The target is an isochorismatase-like domain-containing protein from Flammeovirgaceae.

Target sequence: MKKALIIIDVQNDYFEGGIYPQFNTTAIVEPTIKAIEKAKQEGILIVFIKHEAPEGFLVKGTEGSEIHADLQPYLKDGVIVTKTFANSFKETNLEAVLEENNVTDLIITGIMTQNCVTHTAISQESEKYNVTVVGNACTAPNEMVHNVALVALTERVTVINSIEDYK

Starting nanobody, numbered sequentially along the chain: QVKLQESGGGLVQPGESLTLSCAVSVRIDSLYGVGWYRQAPGKQREMVASINRDGGTRYLDSVKGRFTVSRDNTKNTVKLQMNSLKPEDTAIYYCNAAAEEFFLLSNYWGQGTQVTVSS

Structure prediction before any mutation:
């Protein structure tokens, strides 16, 4: 069984000082790094999804679109896939990267729980994988939106609290 | 719905100054971002200056130190002070606002105001 850790849109505009700060953003950084370090130790493919918009927020070429500083040291340990739609597979090379690495299992983290995380996790392209979403490494505009999205995801995918619960 | 109306564009000589103003139809402090984009003939629209909800500002590198963006929450206006204008600043300048709808951000645009710096 080959696994991939998919880290969705952990970018500056979602954090303090950005255009669209999310609920509890500082608290998702440590769980994200724990997932990356587990992936490095176990030979799990690491994929960083970077959303790049032509305007608004997460705008290509701006500081707001940069991946969070605490993740920057880990970029060399994975591949970066850029996207313009909520679904990380749509018009990207994500499926090709996963197939080249014989991936069967996806571990999904990132931002926003109800949007890019959900659209990727329940996408048609993800149906051929065993998908797990790691709740404490995701966030949304507020706590209620985050929790409702996680509950809705349980109907289609596995949802766990933290990477330590991954089996 | 957010409506935006720009004013203050015109023709100027290199080195002169202009102040652009944008009237916003809603309280600016209810928005996640306000700012200015520009589009020169044959070029893609680019962000010039913005103010996020907490008051932080961002600037295009080529205008940094020459342009200053500000907002007035009581008058619901966003301003762009443009100093030391250069011919490459010639463009249509658009006011932009980001508003949350259904926990997603949407962009709203004014119709634009022309700034021309003679060469």
């Amino acid at each position: 069984m080959k696994k991939a850790l998919i880290i969705i849109d952990v970018q500056n505009d979602y954090f303090e000082g950005g255009i669209y700060p999310q609920f509890n953003t500082t608290a998702i950084v440590e769980p994200t790094i724990k997932a990356i370090e587990k992936a490095k130790q176990e030979g799990i493919l690491i994929v960083f999804i970077k959303h790049e918009a032509p305007e608004g927020f997460l705008v290509k070429g701006t500081e707001g679109s940069e991946i969070h500083a605490d993740l920057q040291p880990y970029l060399k340990d994975g591949v970066i896939v850029t996207k313009t739609f909520a679904n990380s597979f749509k018009e990207t090379n994500l499926e090709a990267v996963l197939e080249e690495n014989n991936v069967t299992d996806l571990i999904i983290t990132g931002i926003m729980t109800q949007n890019c995380v959900t659209h990727t996790a329940i996408s048609q392209e993800s149906e051929k994988y065993n998908v797990t979403v790691v709740g404490n490494a995701c966030t949304a505009p507020n706590e209620m939106v985050h929790n409702v999205a996680l509950v809705a995801l349980t109907e289609r995918v596995t949802v766990i609290n933290s990477i330590e619960d991954y089996k | 719905q957010v409506k935006l109306q720009e004013s203050g564009g015109g023709l100027v000589q290199p080195g002169e100054s202009l102040t652009l103003s944008c009237a916003v139809s809603v309280r600016i402090d209810s928005l996640y971002g306000v700012g200015w984009y520009r589009q020169a003939p044959g070029k893609q629209r680019e962000m010039v200056a913005s103010i996020n909800r907490d008051g932080g500002t961002r600037y295009l590198d080529s205008v940094k130190g020459r342009f200053t963006v500000s907002r007035d929450n009581t008058k619901n206006t966003v301003k762009l002070q443009m100093n030391s204008l250069k011919p490459e600043d010639t463009a249509i300048y658009y006011c932009n606002a980001a508003a949350e709808e259904f926990f997603l951000l949407s962009n709203y645009w004014g119709q634009g105001t022309q700034v021309t710096v003679s060469s």

All structures and binding changes here are computational predictions, not experimental observations.

## Trial 1

Asp54His/Leu105Val makes the modelled interaction much weaker, so the starting design remains the parent. In the parent, CDR3 Leu105 rests against target Tyr20 and Phe57, while CDR2 Asp54 only grazes target Gly17. The variant cannot be placed reliably. Valine may be too short to reach both rings, though His54 could also contribute.

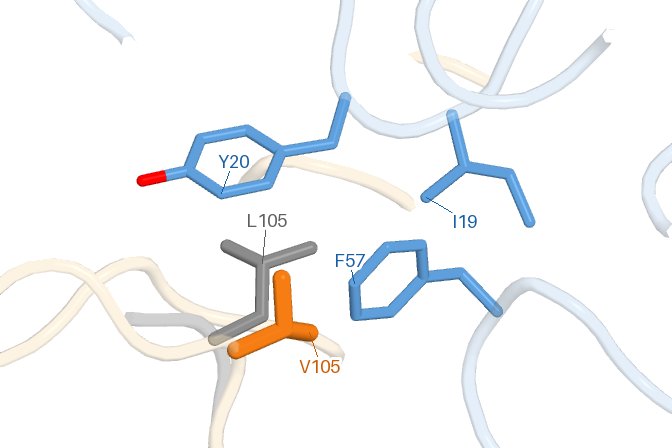
Leu105Val overlaid on the parent's pose, with the old side chain gray, the new one orange, and target Ile19, Tyr20 and Phe57 blue. These views use one predicted model apiece and draw its polar contacts as dashes; the description keeps to bonds found in a majority of the models.

## Trial 2

With Asn52Leu/Leu105Gly, predicted affinity falls sharply. The parent's Asn52, in CDR2, hydrogen-bonds to the backbone of target Gly17 and touches Ile19. A leucine side chain cannot make that bond, and glycine removes the side chain at 105 altogether. Either loss could explain why no dependable binding mode emerges.

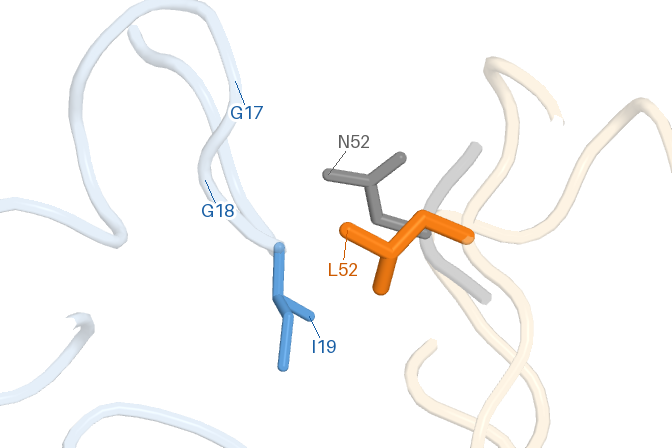
Asn52Leu beside target Gly17, Gly18 and Ile19.

## Trial 3

Tyr32Asn/Arg58Tyr is predicted to bind more tightly and becomes the parent. In CDR1, Tyr32 lay against target Tyr20; Asn32 instead contacts Ile19 and hydrogen-bonds to its backbone. In CDR2, position 58 trades a salt bridge with target Asp13 for packing against Thr62.

Elsewhere, binder Met47 gains contact with target Val59, and binder Asn107 meets target Glu55 and bonds to the Gly56 backbone. Binder Asn52 loses contact with target Ile19. Neither change can be credited alone.

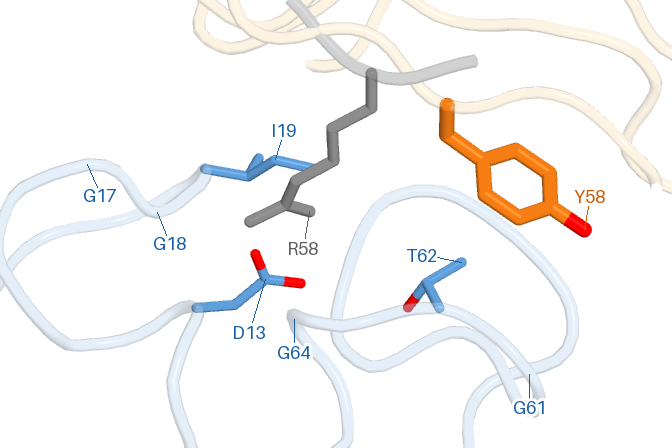
Arg58Tyr with nearby target residues, including Asp13 and Thr62.

## Trial 4

The predicted effect of Phe103Gly/Leu105Arg is strongly negative. In the parent's CDR3, Phe103 lies against target Pro141 and Val145, and its backbone hydrogen-bonds to Tyr20 and Gln114. The variant has no trustworthy placement, plausibly because it removes that ring and brings a charge to Leu105's aromatic surroundings.

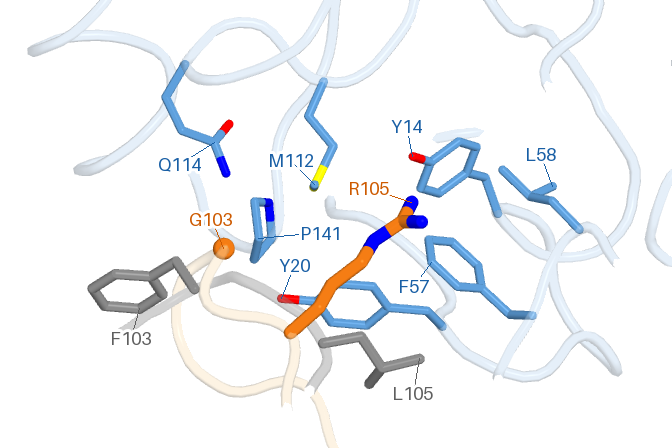
Phe103Gly/Leu105Arg overlaid on the parent's pose, near target Tyr20, Phe57, Gln114 and Pro141.

## Trial 5

Asn52Leu/Tyr58Ala is expected to be a much weaker binder. It removes the amide that bonds to target Gly17 and the ring that meets target Thr62, and its position on the target becomes uncertain. An unchanged CDR3 seems insufficient without support from CDR2.

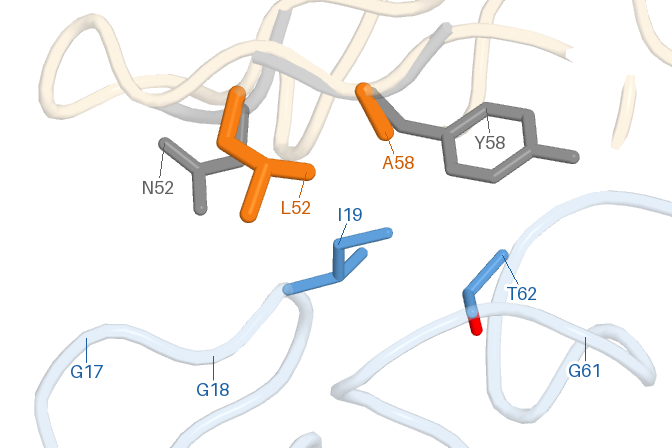
Asn52Leu/Tyr58Ala superimposed on the parent's pose, near target Gly17, Ile19 and Thr62.

## Trial 6

Predicted affinity falls steeply with Asn32Val/Asp54Gln. Val32 touches target Ile19 and Tyr20 but lacks asparagine's hydrogen bond to the Ile19 backbone. Gln54 merely brushes target Gly18 and Pro21 in place of Gly17. The added nonpolar contact apparently does not compensate for what the pair disturbs.

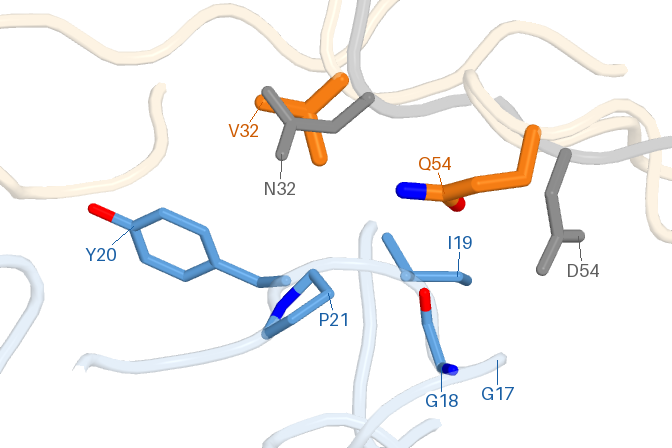
Asn32Val/Asp54Gln along target residues Gly17 to Pro21.

## Trial 7

Asn32Arg/Asp54Pro is predicted to bind more weakly. Arg32 also reaches target Ile19 and Tyr20 without the backbone bond, and Pro54 gives up the faint contact with target Gly17. The cost may come from the missing bond or from proline constraining CDR2.

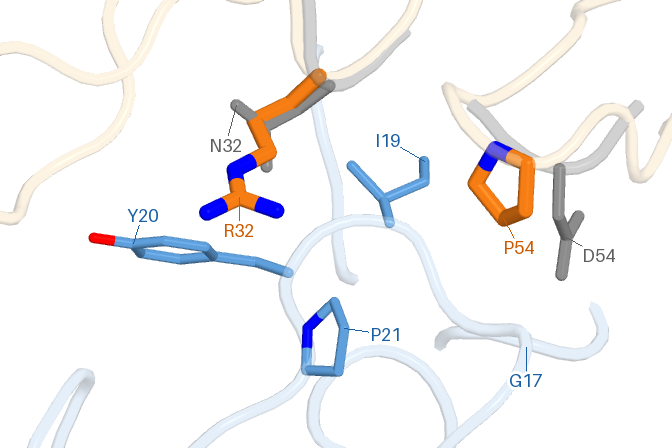
Asn32Arg/Asp54Pro with target Gly17, Ile19, Tyr20 and Pro21.

## Trial 8

Asp54Gly/Tyr58Arg leaves predicted affinity about the same, and the parent is kept. Arg58 recovers the salt bridge to target Asp13 in place of the Thr62 contact, Gly54 makes no lasting contact, and binder Met47 shifts from target Val59 to Thr62. Arginine and tyrosine seem comparable at 58. This hints that Asn32 mattered in trial 3, although Gly54 clouds the comparison.

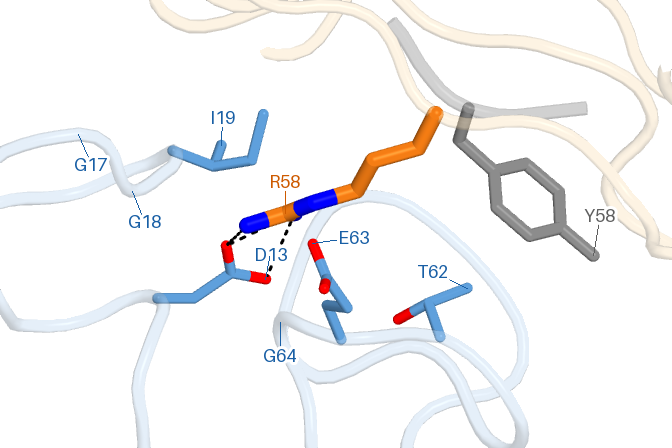
Tyr58Arg among target residues including Asp13 and Thr62.

## Trial 9

With Phe103Val/Leu105Tyr, the modelled interaction gets far weaker, and no reliable complex emerges. Valine offers less surface than phenylalanine for target Pro141 and Val145, while tyrosine may be too bulky for leucine's place beside target Tyr20 and Phe57.

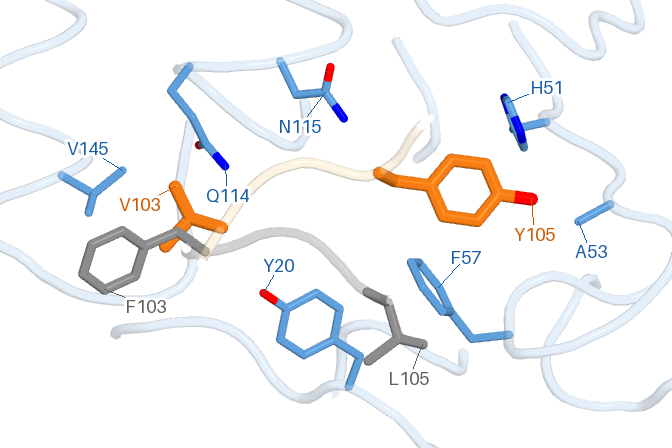
Phe103Val/Leu105Tyr near target Tyr20, Phe57, Gln114 and Val145.

## Trial 10

Asn32Arg/Phe103Tyr has a large negative predicted effect. It replaces the asparagine that bonds to target Ile19 and adds a hydroxyl to the ring beside target Pro141 and Val145. The variant's placement is too uncertain for contacts to explain the size of the drop.

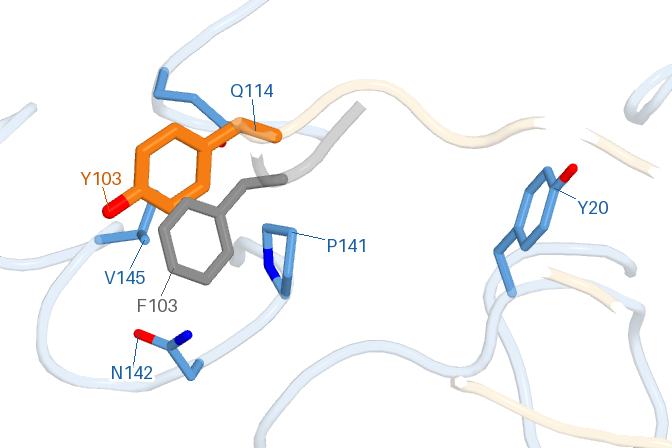
Phe103Tyr with target Tyr20, Gln114, Pro141, Asn142 and Val145.

## Trial 11

Asn32Tyr/Leu105Tyr is predicted to bind far more weakly, with no well-defined binding mode. Restoring Tyr32 removes the amide that bonds to target Ile19, but the starting design formed an interface with that tyrosine. Suspicion therefore falls more on Tyr105 disrupting the fit against target Tyr20 and Phe57.

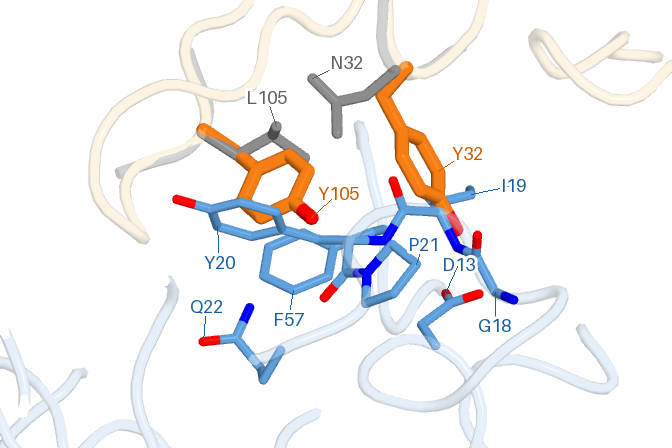
Asn32Tyr/Leu105Tyr overlaid on the parent's pose, near target Ile19, Tyr20 and Phe57.

## Trial 12

For Tyr58Asp/Leu105Ala, predicted affinity falls a long way, and the bound arrangement is unresolved. Alanine probably cannot span target Tyr20 and Phe57. Asp58 removes the ring next to target Thr62 and might repel target Asp13, arginine's partner from this position.

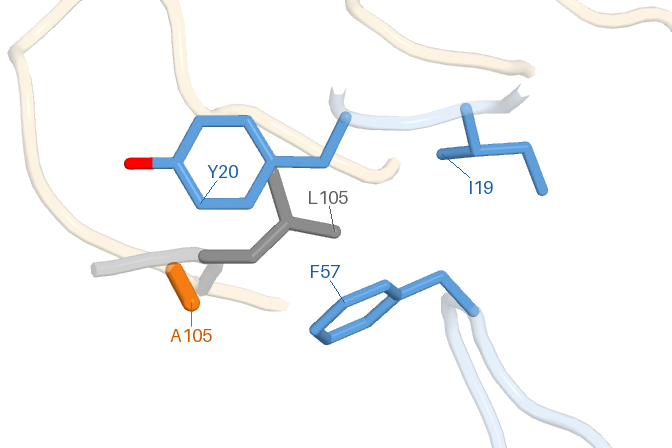
Leu105Ala superimposed on the parent's pose, with target Ile19, Tyr20 and Phe57.

## Trial 13

The modelled interaction gets stronger with Asp54Ala/Gly56Arg, and both changes are carried forward. Previously, binder Asp54 only skimmed target Gly17 and binder Gly56 had no stable contact. Now Ala54 and Arg56 both sit against Gly17, and binder Asn52 regains contact with target Ile19. A glycine leaves its backbone accessible, which may let CDR2 settle closely around it. The two contributions cannot be separated.

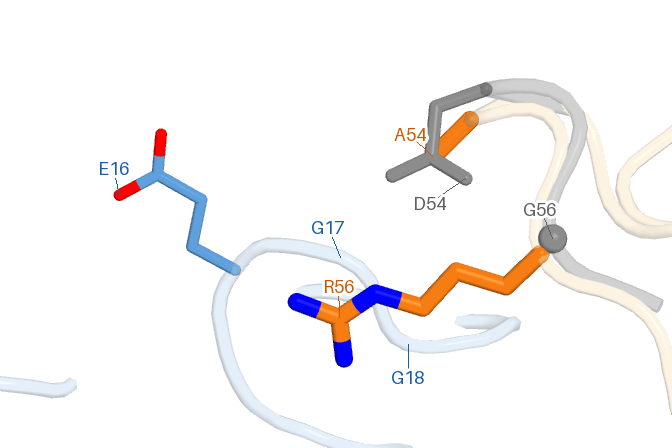
Asp54Ala/Gly56Arg beside target Glu16, Gly17 and Gly18.

## Trial 14

Asn52Asp/Leu105Val is expected to be a far weaker binder than the new parent, and it cannot be positioned with confidence. Aspartate resembles asparagine in shape, but its charged side chain cannot donate a hydrogen bond to the target's Gly17 backbone. Valine again shortens the reach toward target Tyr20 and Phe57. Either could be responsible.

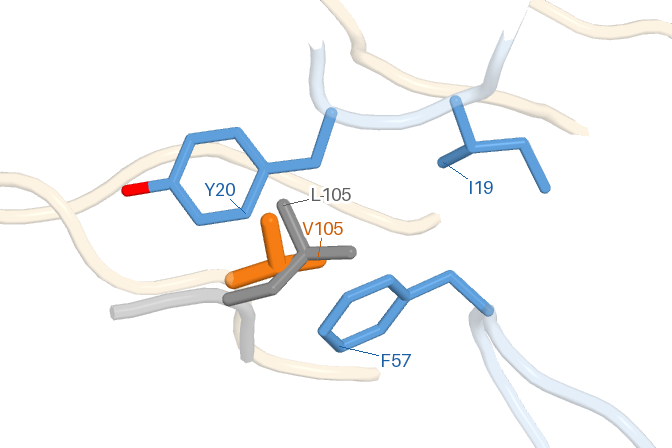
Leu105Val laid over the parent's pose, with target Ile19, Tyr20 and Phe57.

## Trial 15

With Gly33Ala/Ala98Val, predicted affinity rises, and this variant becomes the parent. In CDR1, Ala33 reaches target Ile19, where glycine had no consistent contact. In CDR3, Val98 rests against target Gly56, which alanine hardly reached.

Some contacts disappear: binder Asn52 with target Ile19, binder Asn107 with target Glu55, and the backbone hydrogen bond from binder Leu104 to target Tyr20. Together, the two small nonpolar additions seem to fill gaps well enough to outweigh these losses.

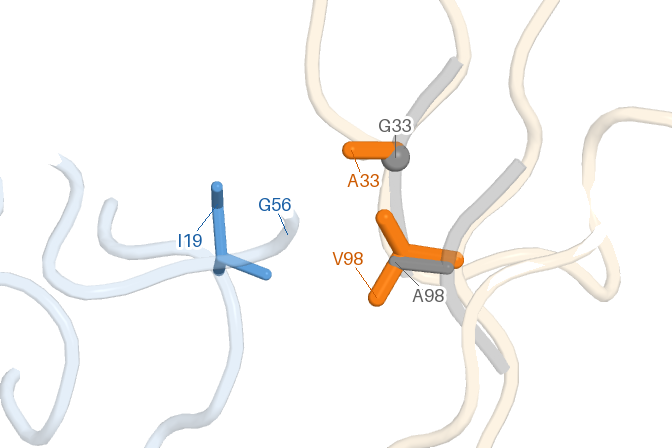
Gly33Ala/Ala98Val with target Ile19 and Gly56.

## Trial 16

Asn32Arg/Phe103Tyr has an essentially neutral predicted effect on this parent and is not adopted. Tyr103 preserves the backbone bonds to target Tyr20 and Gln114 and the packing against Pro141 and Val145. Arg32 loses the bond to target Ile19 but touches both Ile19 and Tyr20.

The same pair was very costly in trial 10. The changes since acquired at binder positions 33, 54, 56 and 98 apparently make the interface more tolerant.

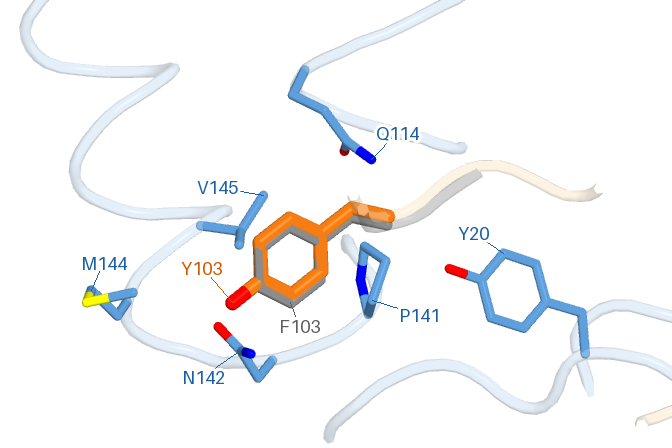
Phe103Tyr near target Tyr20, Gln114, Pro141, Met144 and Val145.

## Trial 17

Tyr58Phe/Leu105Asp greatly weakens the modelled interaction and leaves no credible placement. Phe58 retains a ring that could meet target Thr62. The likelier cause is Asp105, since burying a carboxylate against target Tyr20 and Phe57 should be unfavorable.

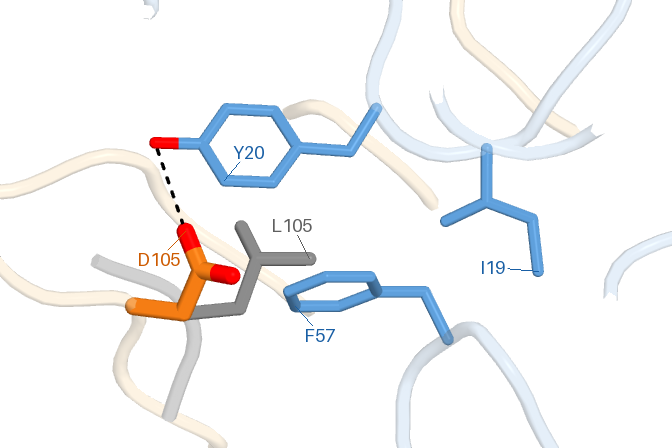
Leu105Asp beside target Ile19, Tyr20 and Phe57.

## Trial 18

Arg56Pro/Leu105Tyr is predicted to bind much more weakly. Pro56 keeps only a trace of arginine's contact with target Gly17. Tyr105 still meets target Phe57 but no longer Tyr20, supporting the idea that leucine's shape suits both rings, although proline may share the blame.

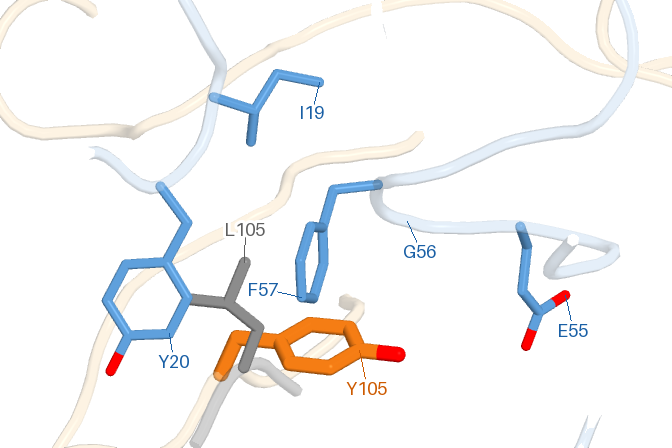
Leu105Tyr with target Ile19, Tyr20, Glu55, Gly56 and Phe57.

## Final design

The best design comes from trial 15 and carries Tyr32Asn/Gly33Ala/Asp54Ala/Gly56Arg/Arg58Tyr/Ala98Val. It is predicted to bind much more tightly than the start, with a confidently modelled interface.

Final sequence: QVKLQESGGGLVQPGESLTLSCAVSVRIDSLNAVGWYRQAPGKQREMVASINRAGRTYYLDSVKGRFTVSRDNTKNTVKLQMNSLKPEDTAIYYCNAVAEEFFLLSNYWGQGTQVTVSS

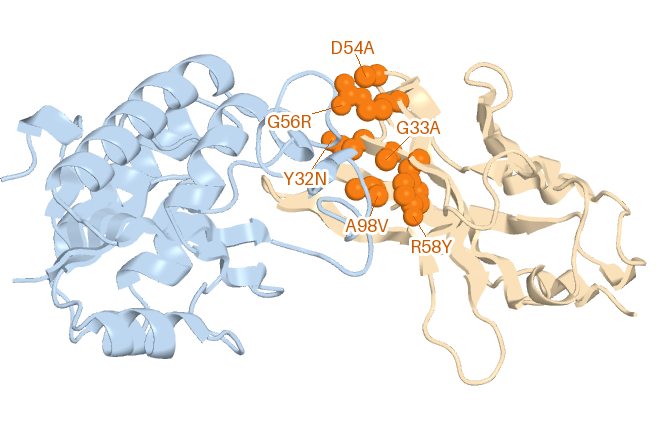
The final complex, with the target pale blue, the binder pale orange and side chains that differ from the start as orange spheres.

## What this target wants

The predictions favor a hydrophobic CDR3. Binder Leu105 contacts target Tyr20 and Phe57, and an aromatic residue at 103 covers target Pro141 and Val145 while its backbone bonds to Tyr20 and Gln114. Phenylalanine is the safer choice there, as tyrosine is tolerated in only one of two backgrounds.

Along the target's Gly17 to Ile19 stretch, they favor backbone-bonding amides at binder positions 32 and 52, with close packing from Ala33, Ala54 and Arg56. Binder Val98 suits target Gly56, and position 58 appears to accept tyrosine against target Thr62 or arginine paired with Asp13.

Several untested binder residues complete the modelled interface. Glu100 hydrogen-bonds to target Tyr20 and Leu104 meets target Asn115. From the framework, Met47 touches target Val59, while Tyr37, Trp109 and a salt-bridging Arg45 engage target Glu55.

The predictions argue against replacing Leu105, whether with smaller, aromatic or charged residues, and against losing the Asn52 amide or the bulk at 58 and 103. Because every trial pairs two changes, these preferences for single positions remain inferences.